The target is a MerR family transcriptional regulator from Aurantimonas, possibly a single domain of it.

Target sequence: MNLAIGDLSRRTGVKIPTIRYYEEIGLLPAPPRSAGNRRLYGEAHLRRLGFVRHARELGFDIEAIRELLDLAGHPTRPCAKADEIATAHLADIDRKRSEEHTS

Starting nanobody, numbered sequentially along the chain: QVKLQQSGGGLVQPGGSLRLSCAASESTSIPLQMGWYRQAPGNQRELVATINLLGDTNYADSVKGRFTISRDNAKNTVYLQMNNLEPGDTAVYYCNLLTVGASLRFSSYWGQGTQVTVSS

Predicted structure:
């Protein structure tokens, strides 16, 4: 997938100056360039920018978004975190069911 | 509070296929990772597959090449395509959602479970 910046903007709803700002601050990786020196954005840029847009809509600031992207990019941390919370949450569900049954 | 709606399980013969679905109702938190776990009677729950917000996937060794996890971000739904099913795949399958809110607080949610039975 090779998108021009205008296509990326239309698909994500993020204005072109904002896309360029995100590149400048490292939130979006620099895209490769075509022979005509135009930015070529791929599917990974589309997914990452869509995430950034969504997080901003939910009130996350840039530093928080950077932390979330760093976490998501680590191959094992999200999986390990999910397992940890999953075990605790399942035990909590069992406790709540017992409380509901007795109340 | 996030609700997870699972569907798609059932009874299938060895070599068969099933597709599981799990739709999340979350509106105020970021879905960092969605995934599938399974638990057979007398066993500990085990990881089957995960997909993170960037599309990266991870699979248990026992299902690599046979199972495929995918996600539809617009529908906030995760899928598990299970091919070439074996009797050892018989278990209750649970979808899981790991979220984070604006305060960087993590939460984990579970579906109700769906039975998958592989039997001749």
């Amino acid at each position: 997938m090779n998108l021009a910046i205008g296509d990326l903007s239309r698909r994500t709803g993020v204005k072109i100056p904002t896309i360029r700002y995100y590149e400048e601050i490292g939130l979006l990786p620099a895209p490769p360039r075509s022979a005509g020196n135009r930015r070529l954005y791929g599917e990974a840029h589309l997914r990452r920018l869509g995430f950034v847009r969504h997080a901003r809509e939910l009130g996350f600031d840039i530093e928080a978004i950077r932390e979330l992207l760093d976490l998501a990019g680590h191959p094992t941390r999200p999986c390990a975190k999910a397992d940890e919370i999953a075990t605790a949450h399942l035990a909590d569900i069992d406790r709540k069911r017992s409380e509901e049954h007795t109340s | 509070q996030v609700k997870l709606q699972q569907s798609g399980g059932g009874l299938v013969q060895p070599g068969g296929s099933l597709r599981l679905s799990c739709a999340a109702s979350e509106s105020t938190s970021i879905p960092l990772q969605m995934g599938w776990y399974r638990q057979a009677p007398g066993n500990q729950r085990e990881l089957v597959a995960t997909i993170n917000l960037l599309g990266d996937t991870n699979y248990a060794d026992s299902v690599k090449g046979r199972f495929t996890i995918s996600r539809d971000n617009a529908k906030n739904t995760v899928y598990l395509q299970m091919n070439n099913l074996e009797p050892g795949d018989t278990a209750v399958y649970y979808c899981n959602l790991l979220t984070v809110g604006a305060s960087l607080r993590f939460s984990s949610y579970w579906g109700q479970g769906t039975q998958v039975t592989v039997s001749s």

Every structure and change in binding described here is computed, not measured.

## Mutant 1

The binder swaps are I to T at position 30 (CDR1) and L to I at position 104 (CDR3). The starting design, our incumbent, has no reliable pose, so its contacts are unknown. Predicted affinity falls. The mutant's placement is also uncertain, leaving the loss unexplained.

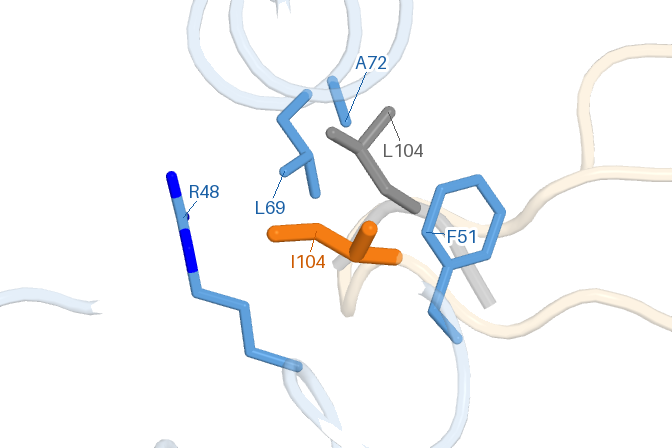
L to I at position 104 near target R48, F51, L69 and A72, with the old binder overlaid on the new pose (old side chain gray, new orange, target blue). Throughout, dashed lines are the polar contacts of just the one model drawn; the text follows the consensus of the predictions, so the two can differ.

## Mutant 2

This mutant takes L to Y at positions 53 and 54 (CDR2) and L to F at position 104. The set is predicted to be deleterious. Adding these aromatic rings yields no dependable pose.

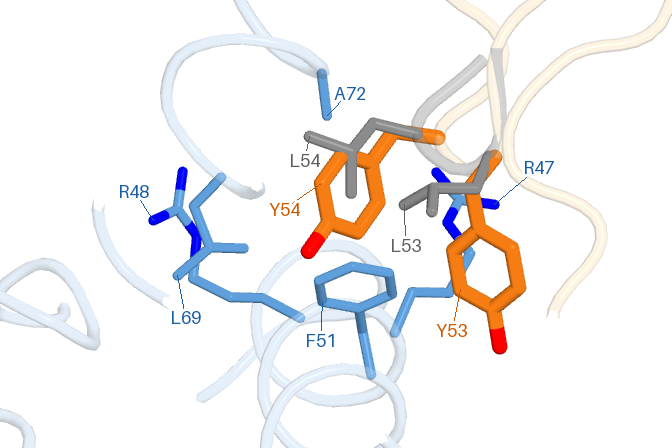
L to Y at positions 53 and 54 near target R47, R48 and F51, with the old binder overlaid.

## Mutant 3

Here I to A at position 30 accompanies S to R at position 108 (CDR3). The result is expected to be a weaker binder. CDR1 loses bulk and CDR3 gains charge, but there are no trustworthy contacts to interpret.

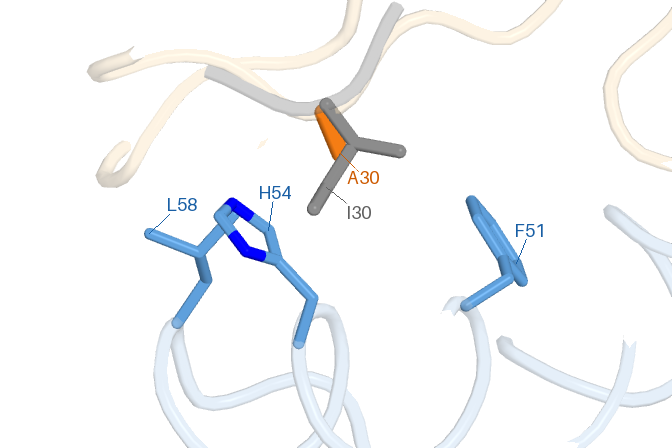
I to A at position 30 near target F51, H54 and L58, with the old binder overlaid.

## Mutant 4

The swaps are S to L at position 29 and I to T at position 30, both in CDR1, and G to A at position 55 in CDR2. By the model, this mutant is less likely to bind. Its pose remains unresolved.

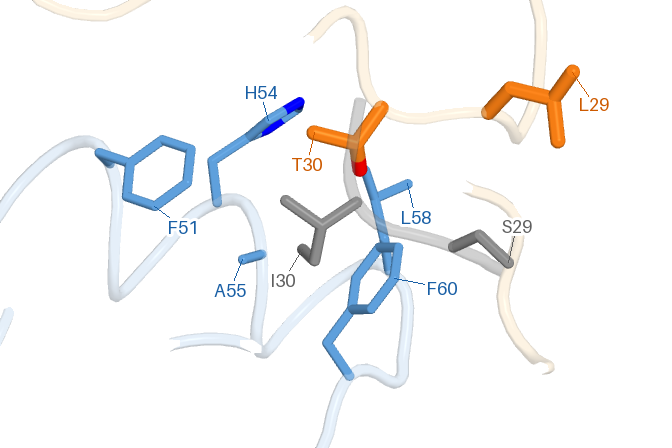
S to L at position 29 and I to T at position 30 near target F51, H54 and L58.

## Mutant 5

CDR1 takes T to I at position 28, while CDR3 takes F to D at position 106 and Y to E at position 109. Together they are predicted to be harmful. Trading rings for acids may remove useful nonpolar surface, though no credible pose supports this.

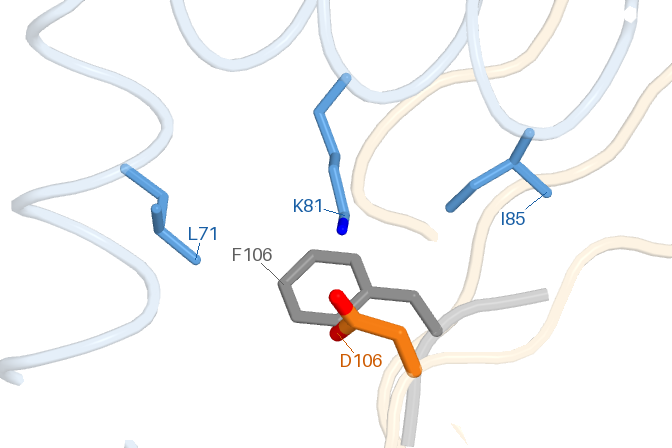
F to D at position 106 near target L71, K81 and I85.

## Mutant 6

This mutant combines I to M at position 30, Q to V at position 33 (CDR1) and L to E at position 54. Predicted affinity drops, and the model again cannot place the binder with confidence.

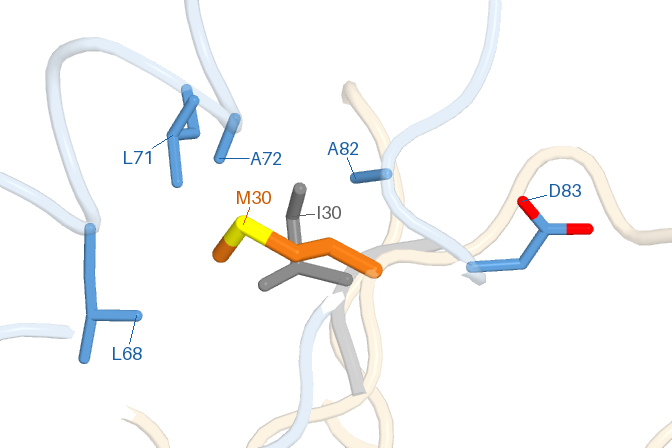
I to M at position 30 near target L68, L71 and A72, with the old binder overlaid.

## Mutant 7

L to A at position 54 joins two CDR3 swaps, G to R at position 101 and Y to V at position 109. A weaker binder is expected, with no settled pose to say why. The starting design remains the incumbent.

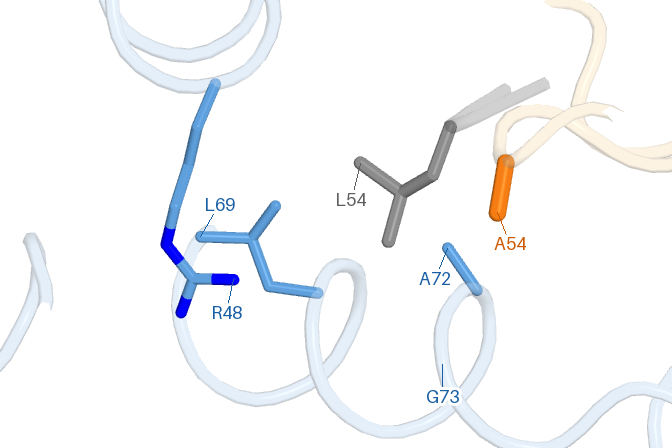
L to A at position 54 near target R48, L69 and A72.

## Mutant 8

The swaps are L to F at position 32 (CDR1), A to P at position 102 (CDR3) and S to Q at position 108. Predicted affinity rises sharply, and this mutant becomes the incumbent.

A defined pose appears. Binder F32 lies against target L68, L71, A72 and H89, binder P102 against target G59 and F60, and binder Q108 against target A82. The flat ring plausibly covers a nonpolar helical patch, while proline may stiffen CDR3 against the target's loop. Because the swaps arrive together, none can be credited alone.

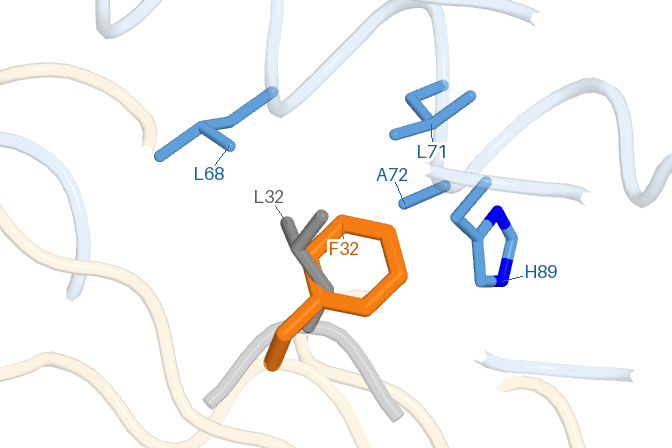
L to F at position 32 with target L68, L71, A72 and H89.

## Mutant 9

This mutant makes I to R at position 30, F to G at position 32 and P to A at position 102. In the incumbent, I30 rests on target F51, H54, A55, L58 and F60, F32 covers the patch around target L68, and P102 meets the target loop.

The combination is predicted to be strongly deleterious, and the pose is no longer reliable. Putting a charge on a largely nonpolar surface while removing both rings probably undermines the interface.

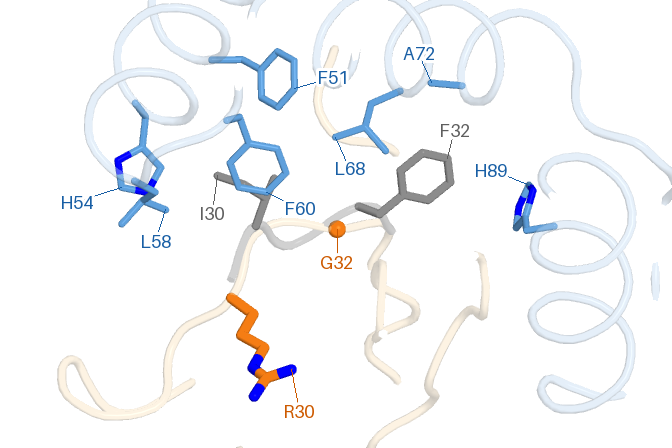
I to R at position 30 and F to G at position 32, overlaid on the earlier pose near target F51, F60 and L68.

## Mutant 10

CDR3 takes P to T at position 102, S to F at position 103 and L to Y at position 104. Beside the proline's contact with target G59 and F60, binder S103 makes a backbone hydrogen bond with target R97, and binder L104 touches target A64, E67 and L68.

By the model, the mutant is far less likely to bind. None of the new residues holds a consistent contact, suggesting that the bulkier, proline-free loop no longer fits.

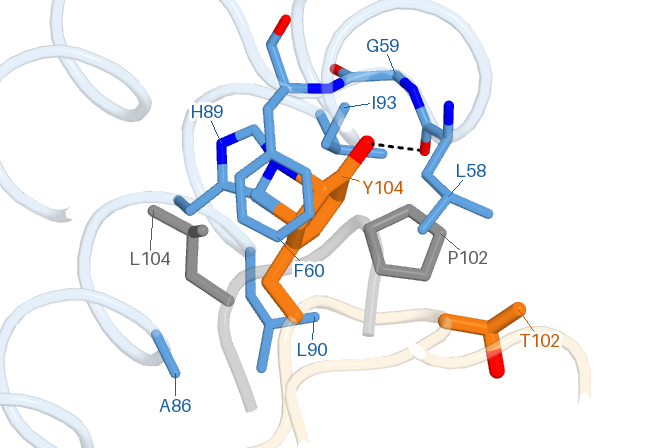
P to T at position 102 and L to Y at position 104 near target F60, H89 and L90, with the old binder overlaid.

## Mutant 11

The swaps are F to Q at position 32, P to Y at position 102 and Q to Y at position 108. The old residues contact the target's L68 patch, its loop and its A82, respectively.

A much weaker binder is expected, and the model loses track of the pose. Polar glutamine is probably a poor substitute on a leucine-rich surface, though losing the proline could matter as much.

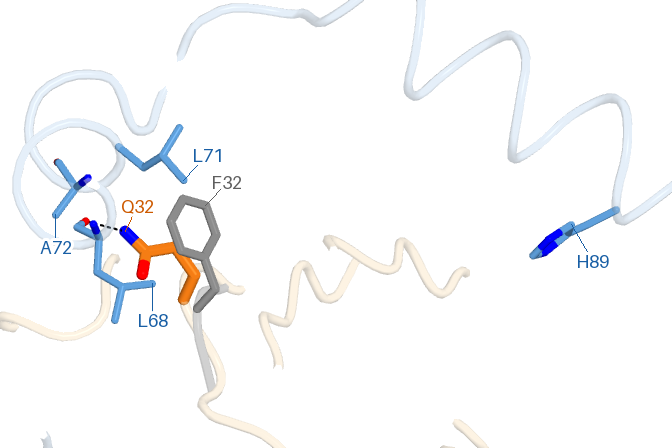
F to Q at position 32 near target L68, L71, A72 and H89.

## Mutant 12

Next come P to I at position 31 (CDR1) and G to N at position 101. Binder P31 has no lasting target contact, and G101 only grazes target F60.

The pair is predicted to be beneficial and is carried forward. I31 still makes no lasting contact and N101 still grazes target F60, so contacts do not explain the gain. Altered loop shape is one possibility.

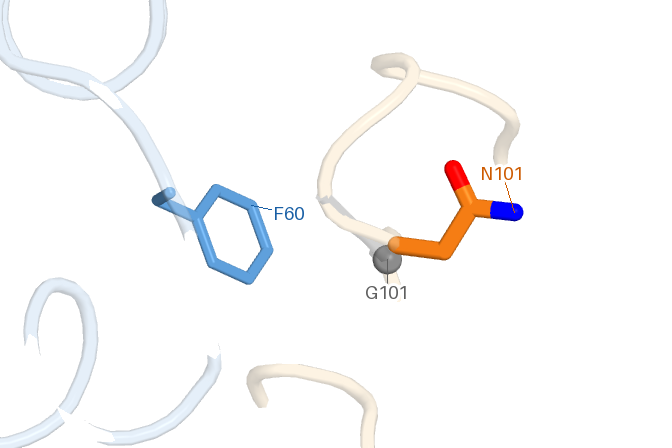
G to N at position 101 beside target F60.

## Mutant 13

This mutant has S to V at position 29, M to A at position 34 (CDR1) and L to N at position 53. Binder S29 brushes target L58, M34 has no steady partner, and L53 sits on target F51 and A72.

Predicted affinity rises, giving a new incumbent. V29 and A34 add no contacts, and N53 keeps only target F51. The pose shifts, however, and binder L54 gains target R48, F51 and L69. Meanwhile binder F32 leaves target H89, binder Y37 leaves target K81, and binder N52 loses its hydrogen bond to the target's A72 backbone. Better burial of L54 may outweigh these losses.

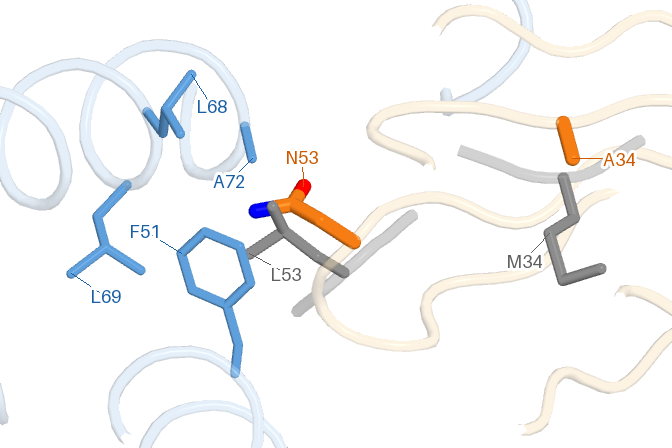
L to N at position 53 and M to A at position 34 with target F51, L68, L69 and A72.

## Mutant 14

The swaps are Q to M at position 33, G to N at position 55 and F to H at position 106. Binder Q33 contacts target C79, G55 skims target R47, and F106 lies on target L68 and L71.

The set is predicted to be harmful. In a shifted pose, M33 meets target A86, N55 meets target R47, and H106 reaches target L90 and A91 and hydrogen-bonds to target D94. Binder F32 and L104 gain target L90 and R97, respectively, but F32 loses target A72 and binder I30 loses target H54 and L58. The new contacts apparently cannot repay the disrupted packing.

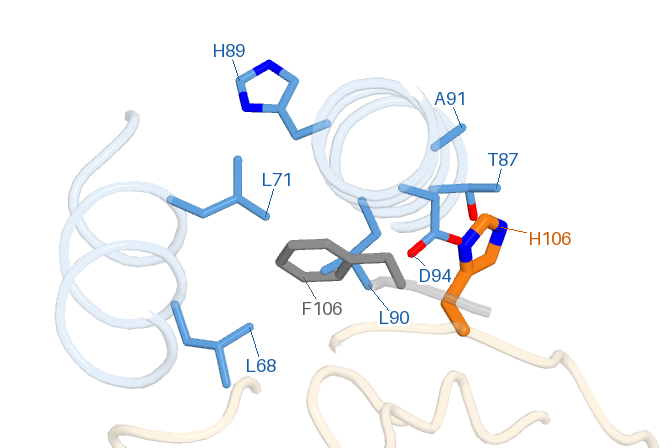
F to H at position 106 with target L68, L71, L90 and D94.

## Mutant 15

F to I at position 32 is paired with N to M at position 101. The incumbent's F32 spans target L68, L71 and A72, while its N101 is at the edge of target F60.

The model makes this mutant less likely to bind. The pose moves, I32 retains only target L68, and M101 stays peripheral. Isoleucine is hydrophobic but probably lacks the reach of the ring.

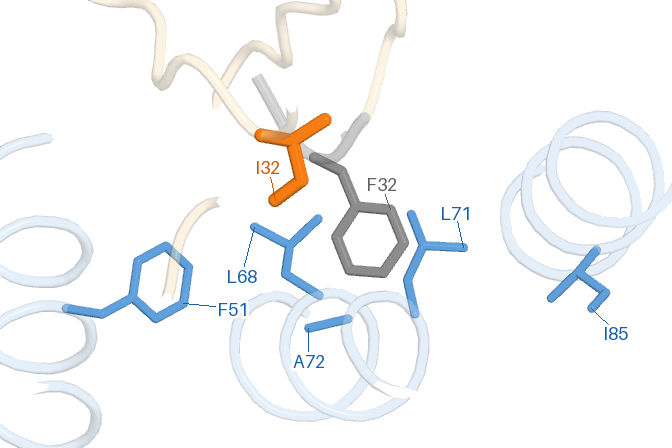
F to I at position 32 with target L68, L71 and A72.

## Mutant 16

The swaps are F to W at position 32, N to Y at position 96 (CDR3) and L to F at position 104. Binder F32 covers target L68, L71 and A72, N96 has no stable contact, and L104 meets target A64, E67 and L68.

Predicted affinity falls steeply. W32 and F104 keep the same partners and Y96 gains target A86, but binder F106 loses target L71. The larger side chains may crowd one another, though the contacts hardly explain so large a drop.

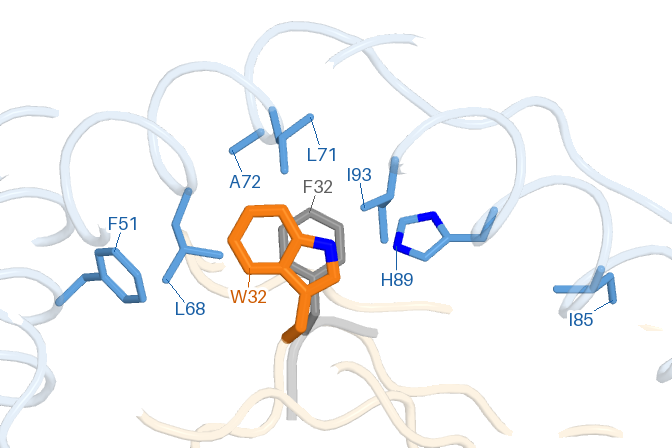
F to W at position 32 with target L68, L71, A72 and I85.

## What this target wants

The best design is mutant 13, which also carries the swaps of mutants 8 and 12. It is expected to be a much stronger binder than the start, with moderate confidence in its modelled interface.

Final sequence: QVKLQQSGGGLVQPGGSLRLSCAASESTVIIFQAGWYRQAPGNQRELVATINNLGDTNYADSVKGRFTISRDNAKNTVYLQMNNLEPGDTAVYYCNLLTVNPSLRFSQYWGQGTQVTVSS

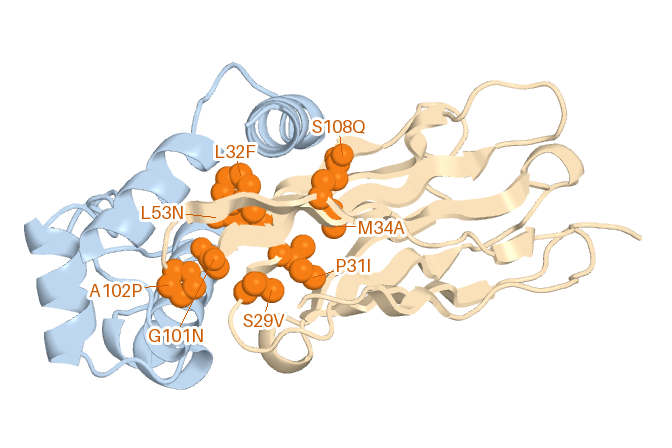
The whole final complex, with the target pale blue, the binder pale orange and side chains that differ from the start as orange spheres.

The predictions favor closely fitting hydrophobic side chains. Binder I30 covers the target surface from F51 to F60, and L54 sits among target R48, F51, L69 and A72. Binder F32, V100, L104 and F106 converge on target L68, with both phenylalanines also reaching target L71. Compact, rigid P102 suits the target's G59 and F60 loop.

Polar contacts supplement this packing. Target R47 forms a salt bridge with binder D56 and a hydrogen bond with the L54 backbone, and binder framework N73 makes a backbone hydrogen bond with target H54. Binder R105 lies near target K96, a possible repulsion that remains untested.

The predictions argue against charge at binder position 30, smaller, polar or larger replacements for F32, loss of P102, aromatic bulk at 104 and polar residues at 106. Every mutant carries several swaps, so these preferences are inferences from combinations.